# A nanobody against a hydrophobic site on FAD synthase

A binding site made largely of leucine, valine, alanine and proline offers plenty of surface to bury but few polar groups to fix a partner's orientation. This site, on FAD synthase from Actinomycetes, posed that problem with a nonpolar strand flanked by helices and acidic side chains. All structures and binding outcomes here came from computation, and none was measured.

Target sequence: MGVFDGVHRGHARLIERAVSLGRQSGLPVVLTTFDPHPASVVGQRRDTSLLTTLERRAALATDLGCAAVLVLPFDQVMAQTSPEDFAAAVFDKALSARAVLVGARFRFGHRGAGDIARLKDLGACHGFAAHEVELRPGCSSTRVRELLGKGDVRGAARVLGRPHRASVCGKPECRCAPEKLPAPGTYVVDVNGVRRGTATIGKEGGISLDGRTAVAIPTTVDFISRADPGRDRAAVPDLSAIA

Starting nanobody: EVQLQASGGGLVQAGGSLRLSCAASGRTGWLYLMAWFRQAPGKEREFVTAIDWNLNILSYTDSVKGRFTISRDNAKNTVYLEMNSLKPEDTAVYYCATDWFYIVGRYSRPNGYDYWGQGTQVTVSS

Computed backbone of the complex, before any changes:
Amino acid sequence: MGVFDGVHRGHARLIERAVSLGRQSGLPVVLTTFDPHPASVVGQRRDTSLLTTLERRAALATDLGCAAVLVLPFDQVMAQTSPEDFAAAVFDKALSARAVLVGARFRFGHRGAGDIARLKDLGACHGFAAHEVELRPGCSSTRVRELLGKGDVRGAARVLGRPHRASVCGKPECRCAPEKLPAPGTYVVDVNGVRRGTATIGKEGGISLDGRTAVAIPTTVDFISRADPGRDRAAVPDLSAIA
Amino acid sequence: EVQLQASGGGLVQAGGSLRLSCAASGRTGWLYLMAWFRQAPGKEREFVTAIDWNLNILSYTDSVKGRFTISRDNAKNTVYLEMNSLKPEDTAVYYCATDWFYIVGRYSRPNGYDYWGQGTQVTVSS
Repeated sequence: MGVFDGVHRGHARLIERAVSLGRQSGLPVVLTTFDPHPASVVGQRRDTSLLTTLERRAALATDLGCAAVLVLPFDQVMAQTSPEDFAAAVFDKALSARAVLVGARFRFGHRGAGDIARLKDLGACHGFAAHEVELRPGCSSTRVRELLGKGDVRGAARVLGRPHRASVCGKPECRCAPEKLPAPGTYVVDVNGVRRGTATIGKEGGISLDGRTAVAIPTTVDFISRADPGRDRAAVPDLSAIA
Repeated sequence: EVQLQASGGGLVQAGGSLRLSCAASGRTGWLYLMAWFRQAPGKEREFVTAIDWNLNILSYTDSVKGRFTISRDNAKNTVYLEMNSLKPEDTAVYYCATDWFYIVGRYSRPNGYDYWGQGTQVTVSS
């Protein structure tokens, strides 16, 4: 369980541990996430710009071995739910969970009153084992957003374990992406996963492919590297080491 | 426990309009998805449209695109279906459905929802 926006390498470690346990136990793994980002509801002052759509998050989780993705509404009612009521409704009633895996520093329930110790106690009551997984150092959705904000798409790709993707409407009047775009500038991109090209990000957040407005129907854009003068040559990901 | 009450059905001539509503009561603070399904005589229940609690429309079935509009009032825990340019093929019992969570990619299946309204009849005459 967690927010899992971006499904970065830290999230992937948690999911891989859950999938390994699920295979040993003969149980399906369900990635459990929230919409919207909990921090945007509880009034925390931080950037919660979307890194992945729910559909992309589900596709990435499935590729890692999850059987399904469950999305919980996060509103003021959910924010005020006790750890006990949360565990009963979600882990027991909805999921019939035998194990719950969370990242280090995971909090749940009203005012974050539920921690790993409380989750283990609730597991004893509801018949599930609670596991805390240490995330990879330097892997966070906040770090990805910071790197994208600086135009460092290669750094973002190292944290994510893949190029950052934006979903772009093909209509001229709808040149926005639900995902966070990198800083204004010119980028080397892959279009629809296969076509190498160039994208320009405007100061108002518009995106232009190959120096013109794309006319194709729904398009994905994977940000590979920055194409501006002074580009860092050392920032290209070594894809042979990822395989 | 959630209870759904659908209303607004009736008899209308082809080209006419109807507005369906479905009010939720009981434990309504956690309703993530609200959806409309319909069942014509002798056919299986089919998906019409769904909306999430953020007011994002998930999709419309192709046969109703441009004619039907889903909307949702979270303060009233009520979902609406505005049906315009009605055709005889739209004749069915219309059911509302809800669930407090969302399984990605399963919103168009009847088994993706635990709570169902009793239905309201819509009859479109030529």

Residues are numbered sequentially along each chain, without an antibody numbering scheme. In the starting model, the binder's CDR3 ran along the target strand from Val69 to Leu72, with binder Trp100 lying against target Leu72, Ala89, Val90 and Ala94. CDR1 and CDR2 covered the region around target Asp35 and Pro73. At each step, a script applied changes to the best design so far, called the template.

## Step 1. N54Y

The N54Y variant was predicted to associate with the target far less readily than the template. The binder's Asn54, in CDR2, had hydrogen-bonded to target Asp35, and the variant could not be placed reliably. Tyrosine can also donate a hydrogen bond, but its hydroxyl probably reached too far to replace the short amide.

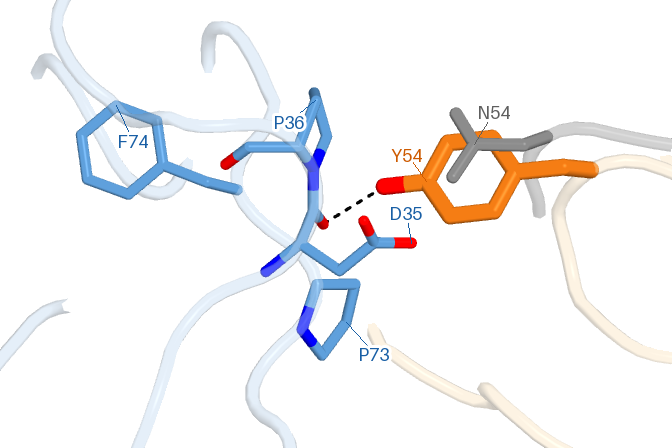
N54Y is shown near target Asp35, Pro36, Pro73 and Phe74, with the old side chain gray, the new one orange and target residues blue. These views use one predicted model apiece and draw its polar contacts as dashes; some don't hold up in repeat predictions, and the text doesn't count them.

## Step 2. Y102H

Predicted affinity for the Y102H variant fell sharply. The binder's Tyr102, in CDR3, had both rested against target Val71 and hydrogen-bonded to it, backbone to backbone. With histidine, no dependable complex emerged. Histidine keeps the same backbone groups, so the likely fault lay in its smaller, more polar ring.

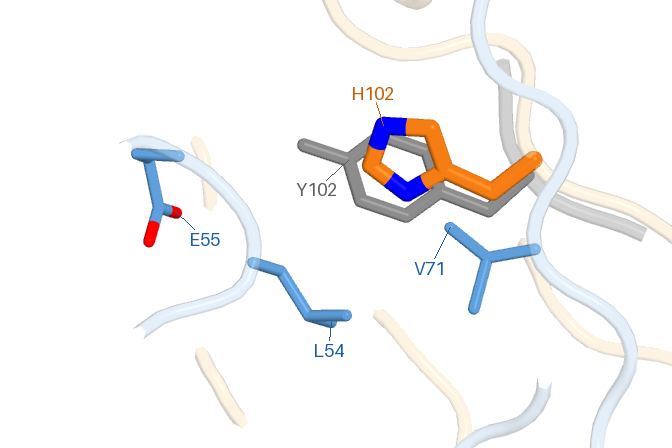
Y102H is shown with target Leu54, Glu55 and Val71.

## Step 3. G29Q/F101Y/R109E

With G29Q/F101Y/R109E engineered into the binder, the target was predicted to find it a tighter partner. In CDR1, Gly29 had only grazed target Asp75 and Val77, whereas Gln29 lay against Val77. Binder Tyr101 kept the phenylalanine's contacts with target Leu70 and Ala94, and position 109 made no lasting contact before or after. Binder Asp52 also no longer sat close to the like-charged target Asp35.

Added packing and reduced repulsion may both have helped, but no single change could be credited. This variant became the template.

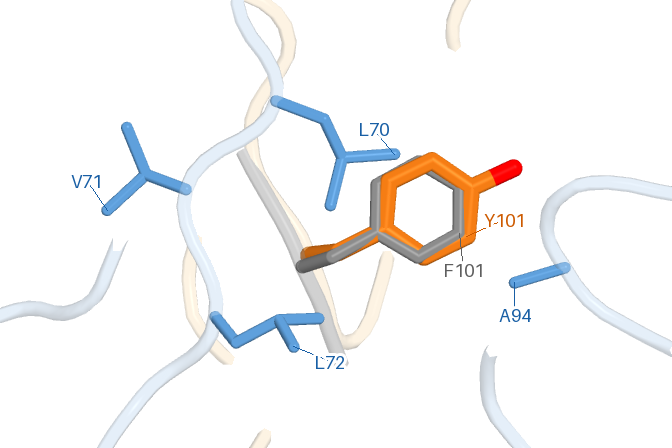
F101Y is shown with target Leu70, Val71, Leu72 and Ala94.

## Step 4. W30F/Y101S/R106K

The W30F/Y101S/R106K variant was expected to associate much less readily than the template. Binder Trp30 had covered target Pro73, Val77 and Met78 and hydrogen-bonded to Asp75, while binder Arg106 had only brushed target Ala67 and Ala68. The variant's placement was uncertain. Removing the Tyr101 ring from target Leu70 and Ala94 was a plausible cause, though it was not tested alone.

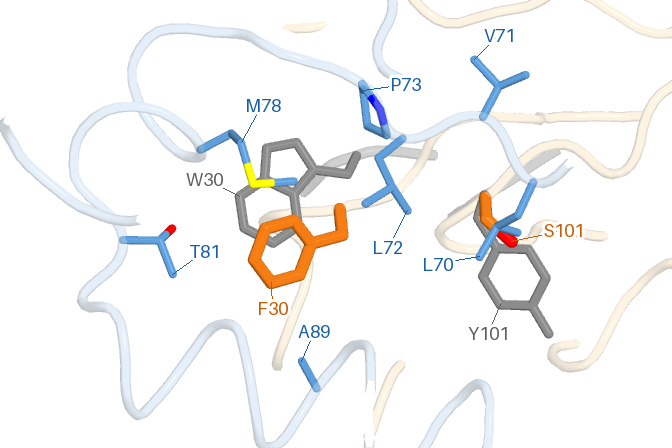
W30F and Y101S are shown with target Leu70, Leu72, Pro73, Met78 and their neighbors.

## Step 5. I103F

Predicted affinity for the I103F variant went down. The binder's Ile103 had made only glancing contact with target Ala68 and Val69, while phenylalanine pressed against Ala68 and Leu70. A ring on nonpolar residues looked favorable, so the contacts did not explain the loss. The template kept its isoleucine.

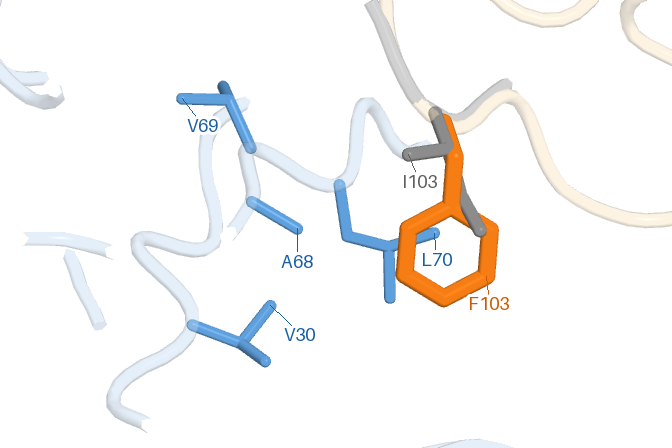
I103F is shown with target Val30, Ala68, Val69 and Leu70.

## Step 6. Y32M/N54V/Y102S

Given Y32M/N54V/Y102S, the binder was predicted to be a much looser partner, with no settled position on the target. Its Tyr32, in CDR1, had lain against target Asp35, Val71 and Pro73 and, like Asn54, had hydrogen-bonded to Asp35. Neither methionine nor valine has a side-chain donor, and serine at 102 offered little to cover target Val71. Any of these losses could have been responsible.

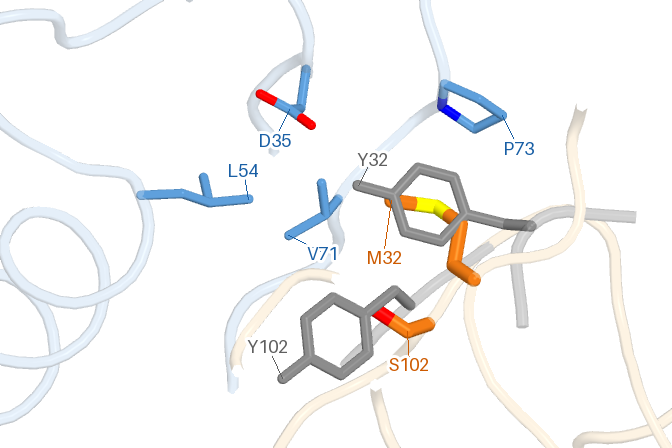
Y32M and Y102S are shown with target Asp35, Leu54, Val71 and Pro73.

## Step 7. Q29E

The Q29E variant was computed to associate less readily than the template. Glutamate kept the glutamine's contact with target Val77, although binder Trp53 lost touch with target Phe74. Because the two side chains are nearly the same shape, the new negative charge near target Asp75 was a reasonable suspect.

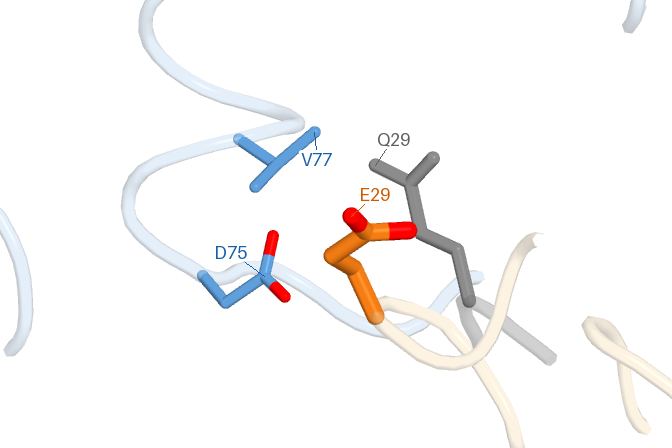
Q29E is shown with target Asp75 and Val77.

## Step 8. W30A/Y32R/Y101D

Predicted affinity for the W30A/Y32R/Y101D variant dropped steeply, and no credible binding arrangement was found. The binder had given up aromatic rings that lay on target Met78, Pro73 and Leu70, respectively. Arginine might in principle pair with target Asp35, but any such benefit was probably outweighed by lost packing and by an aspartate facing nonpolar target Leu70 and Ala94.

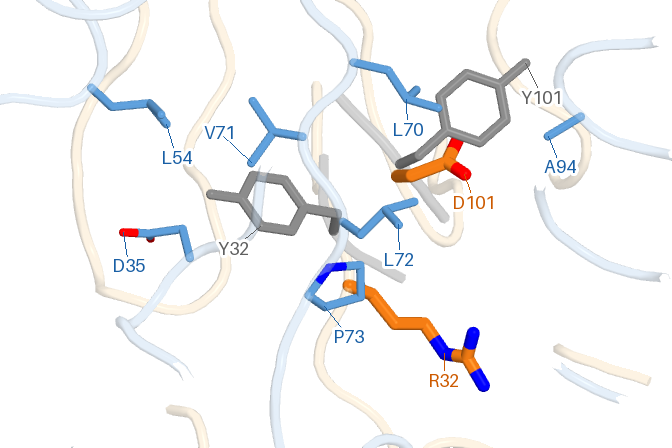
Y101D and Y32R are shown with target Asp35, Leu70, Pro73, Ala94 and their neighbors.

## Step 9. V104L

With V104L built in, the target was predicted to find the binder a far looser partner. Binder Val104 had sat between helical Ala58 and strand residue Val69 of the target, sharing a backbone hydrogen bond with the latter. The leucine variant could not be positioned with confidence. Moving the branch point outward may have spoiled the fit or weakened the strand, since valine favors an extended backbone more than leucine does.

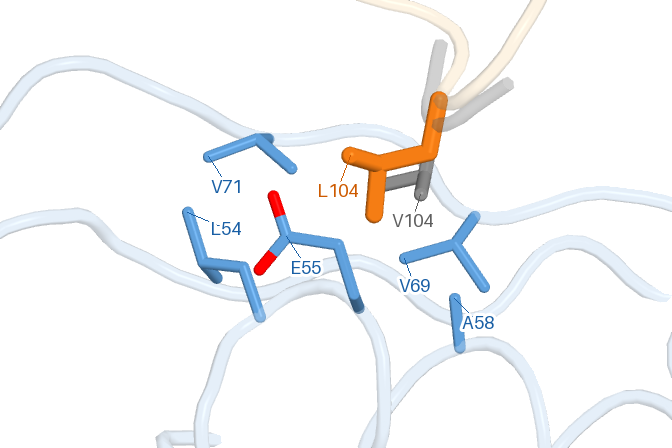
V104L is shown with target Leu54, Glu55, Ala58, Val69 and Val71.

## Step 10. Y32R/N54G/Y102I

The Y32R/N54G/Y102I variant was predicted to associate far less readily than the template, and its orientation remained unresolved. Both of the binder's original hydrogen-bond donors to target Asp35 had been replaced, along with the ring on target Val71. Arginine again failed to compensate, although the accompanying changes obscured its own effect.

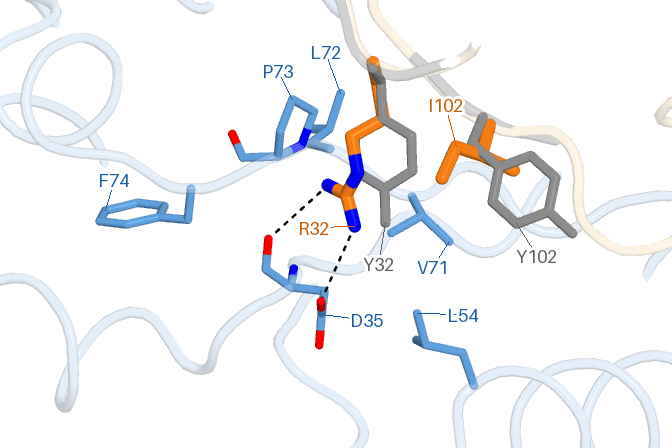
Y32R and Y102I are shown with target Asp35, Val71, Pro73 and their neighbors.

## Step 11. Y102V

Predicted affinity for the Y102V variant declined greatly, and the modeled complex was unreliable. Valine is nonpolar and well suited to strands, yet it could not stand in for binder Tyr102 against target Val71. Together with step 2, this suggested that the position needed tyrosine's broad ring, and possibly its hydroxyl.

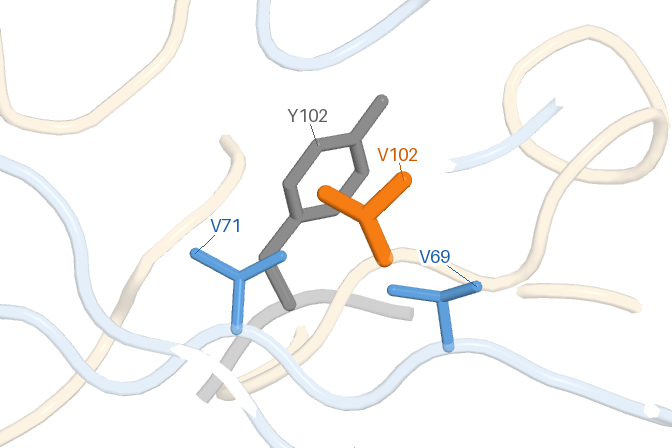
Y102V is shown with target Val69 and Val71.

## Step 12. Y101D/Y102D/V104A

Carrying Y101D/Y102D/V104A, the binder was expected to be a much looser partner, and it had no clear docking position. The original side chains had covered target Leu70, Val71 and Val69, respectively. Burying carboxylates on that strand would mean stripping their water with no positive charge in return, and alanine probably left a gap beside target Ala58.

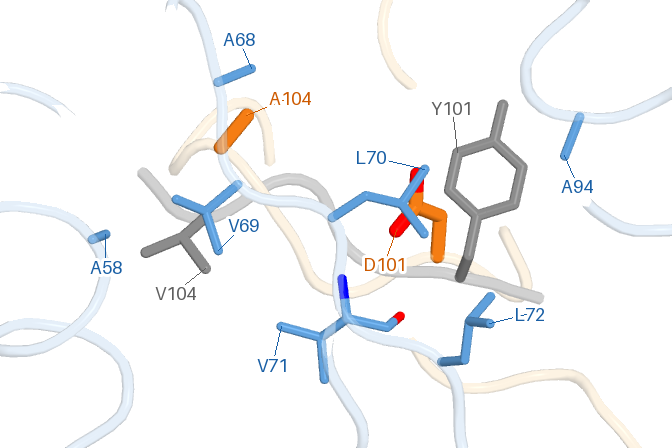
Y101D and V104A are shown laid onto the template's pose, with target Ala58, Val69, Leu70, Ala94 and their neighbors.

## Step 13. I103S

The I103S variant was computed to associate much less readily than the template, with no trustworthy placement. Binder Ile103 had scarcely met target Ala68 and Val69, so lost contacts were a poor explanation. A large nonpolar side chain here may have helped hold CDR3 in shape.

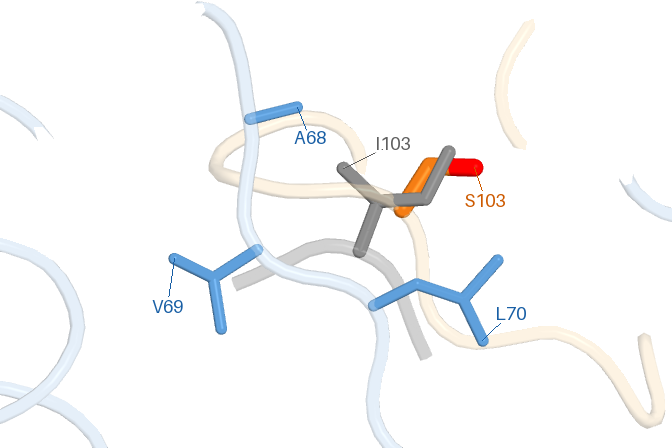
I103S is shown laid onto the template's pose, with target Ala68, Val69 and Leu70.

## Step 14. W30I

Predicted affinity for the W30I variant went up. Isoleucine kept the tryptophan's contact with target Pro73 and lay against Asp75, but gave up Val77, Met78 and the hydrogen bond to Asp75. Binder Trp53 also lost contact with target Phe74 and Asp75. These losses did not account for a gain, though the compact side chain may have let CDR1 sit more comfortably. This variant became the template.

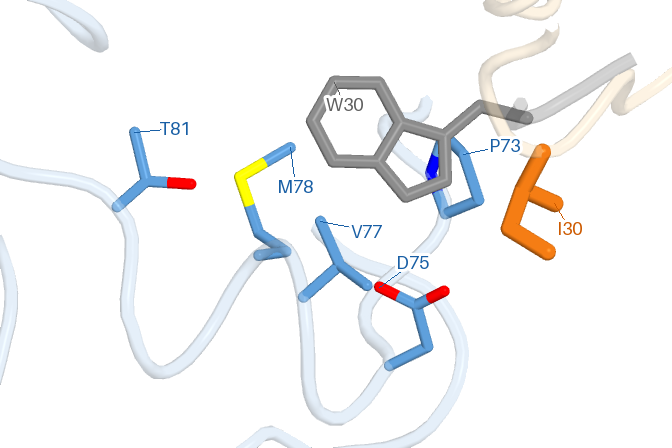
W30I is shown with target Pro73, Asp75, Val77, Met78 and Thr81.

## Step 15. D99N/I103F/V104Y

With D99N/I103F/V104Y introduced, the target was predicted to find the binder a tighter partner. Binder Tyr104 retained the valine's contacts with target Ala58 and Val69, including the backbone hydrogen bond, and extended to helical Leu54 and Glu55. Binder Phe103, replacing a lightly engaged isoleucine, lay against target Leu70 and Leu95. Position 99 made no lasting contact in either form.

Elsewhere, binder Gln29 settled against target Val77, the Ile30 backbone hydrogen-bonded to target Asp75, and Trp100 met target Pro73 as Trp53 left it. I103F had been unfavorable alone, so either its surroundings now suited it or the other changes outweighed its cost. Tyr104 also indicated that bulk alone had not been leucine's problem in step 9. The changes were carried forward together as the template.

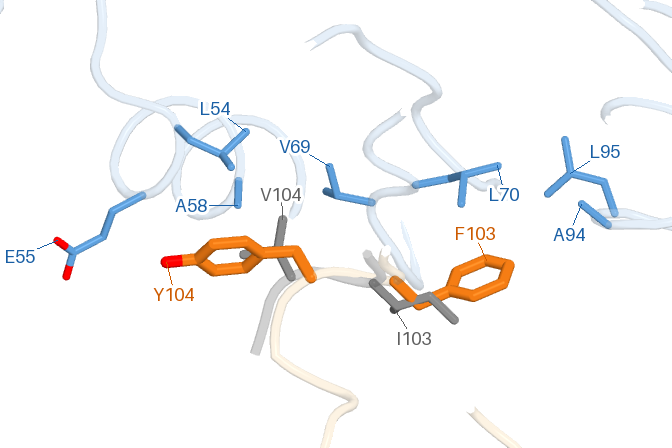
V104Y and I103F are shown with target Leu54, Glu55, Ala58, Val69, Leu70, Ala94 and Leu95.

## Step 16. Y32P/Y101S/F103L

The Y32P/Y101S/F103L variant was predicted to associate far less readily than the template, and no convincing complex formed in the model. Proline removed the binder's Tyr32 hydrogen bond to target Asp35 and may have distorted CDR1. The other changes took away the rings on target Leu70, Ala94 and Leu95. Their separate costs could not be distinguished.

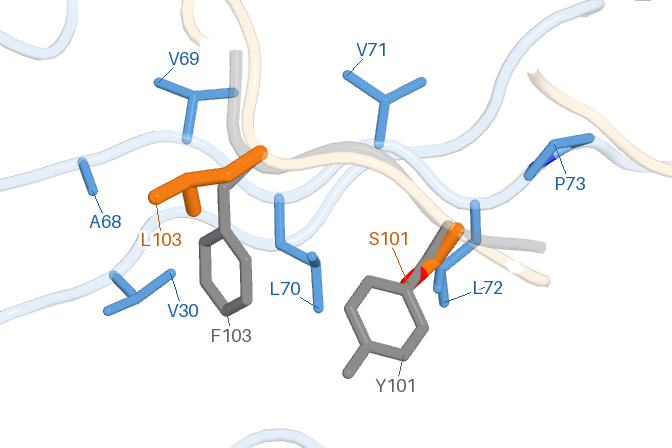
F103L and Y101S are shown with target Val30 and the strand from Ala68 to Pro73.

## The resulting design and the needs of the site

The best design came from step 15 and carried G29Q/W30I/D99N/F101Y/I103F/V104Y/R109E. Its interface was modeled with confidence, and its predicted binding was far better than that of the starting nanobody.

Final sequence: EVQLQASGGGLVQAGGSLRLSCAASGRTQILYLMAWFRQAPGKEREFVTAIDWNLNILSYTDSVKGRFTISRDNAKNTVYLEMNSLKPEDTAVYYCATNWYYFYGRYSEPNGYDYWGQGTQVTVSS

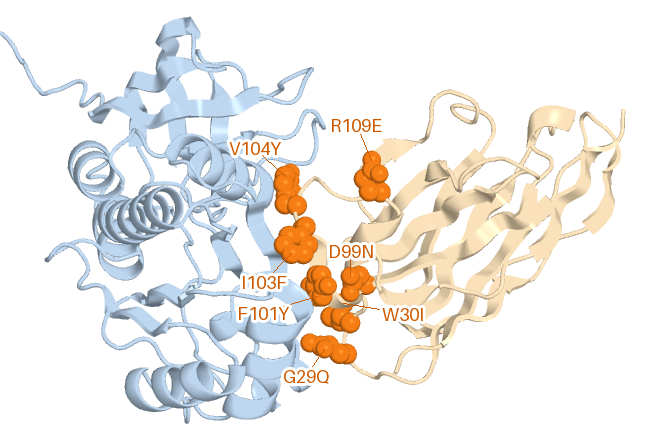
The whole final complex is shown with the target pale blue, the binder pale orange and side chains that differ from the start as orange spheres.

The predictions favored an aromatic CDR3 paired with the target strand through backbone hydrogen bonds, from binder Tyr102 to target Val71 and from Tyr104 to Val69. Binder Trp100, never varied, covered target Leu72, Pro73, Met78 and Ala89, while a ring at 101 covered Leu70 and Ala94. Phe103 and Tyr104 extended this surface to the target's helices, but were favored only within a combination.

Around that core, the predictions favored binder Tyr32 and Asn54 as hydrogen-bond donors to target Asp35, isoleucine over tryptophan at 30, and neutral glutamine at 29. They argued against replacing Tyr102, putting leucine at 104 or tyrosine at 54, bringing negative charge near target Asp75, and placing small polar or acidic side chains along the nonpolar strand.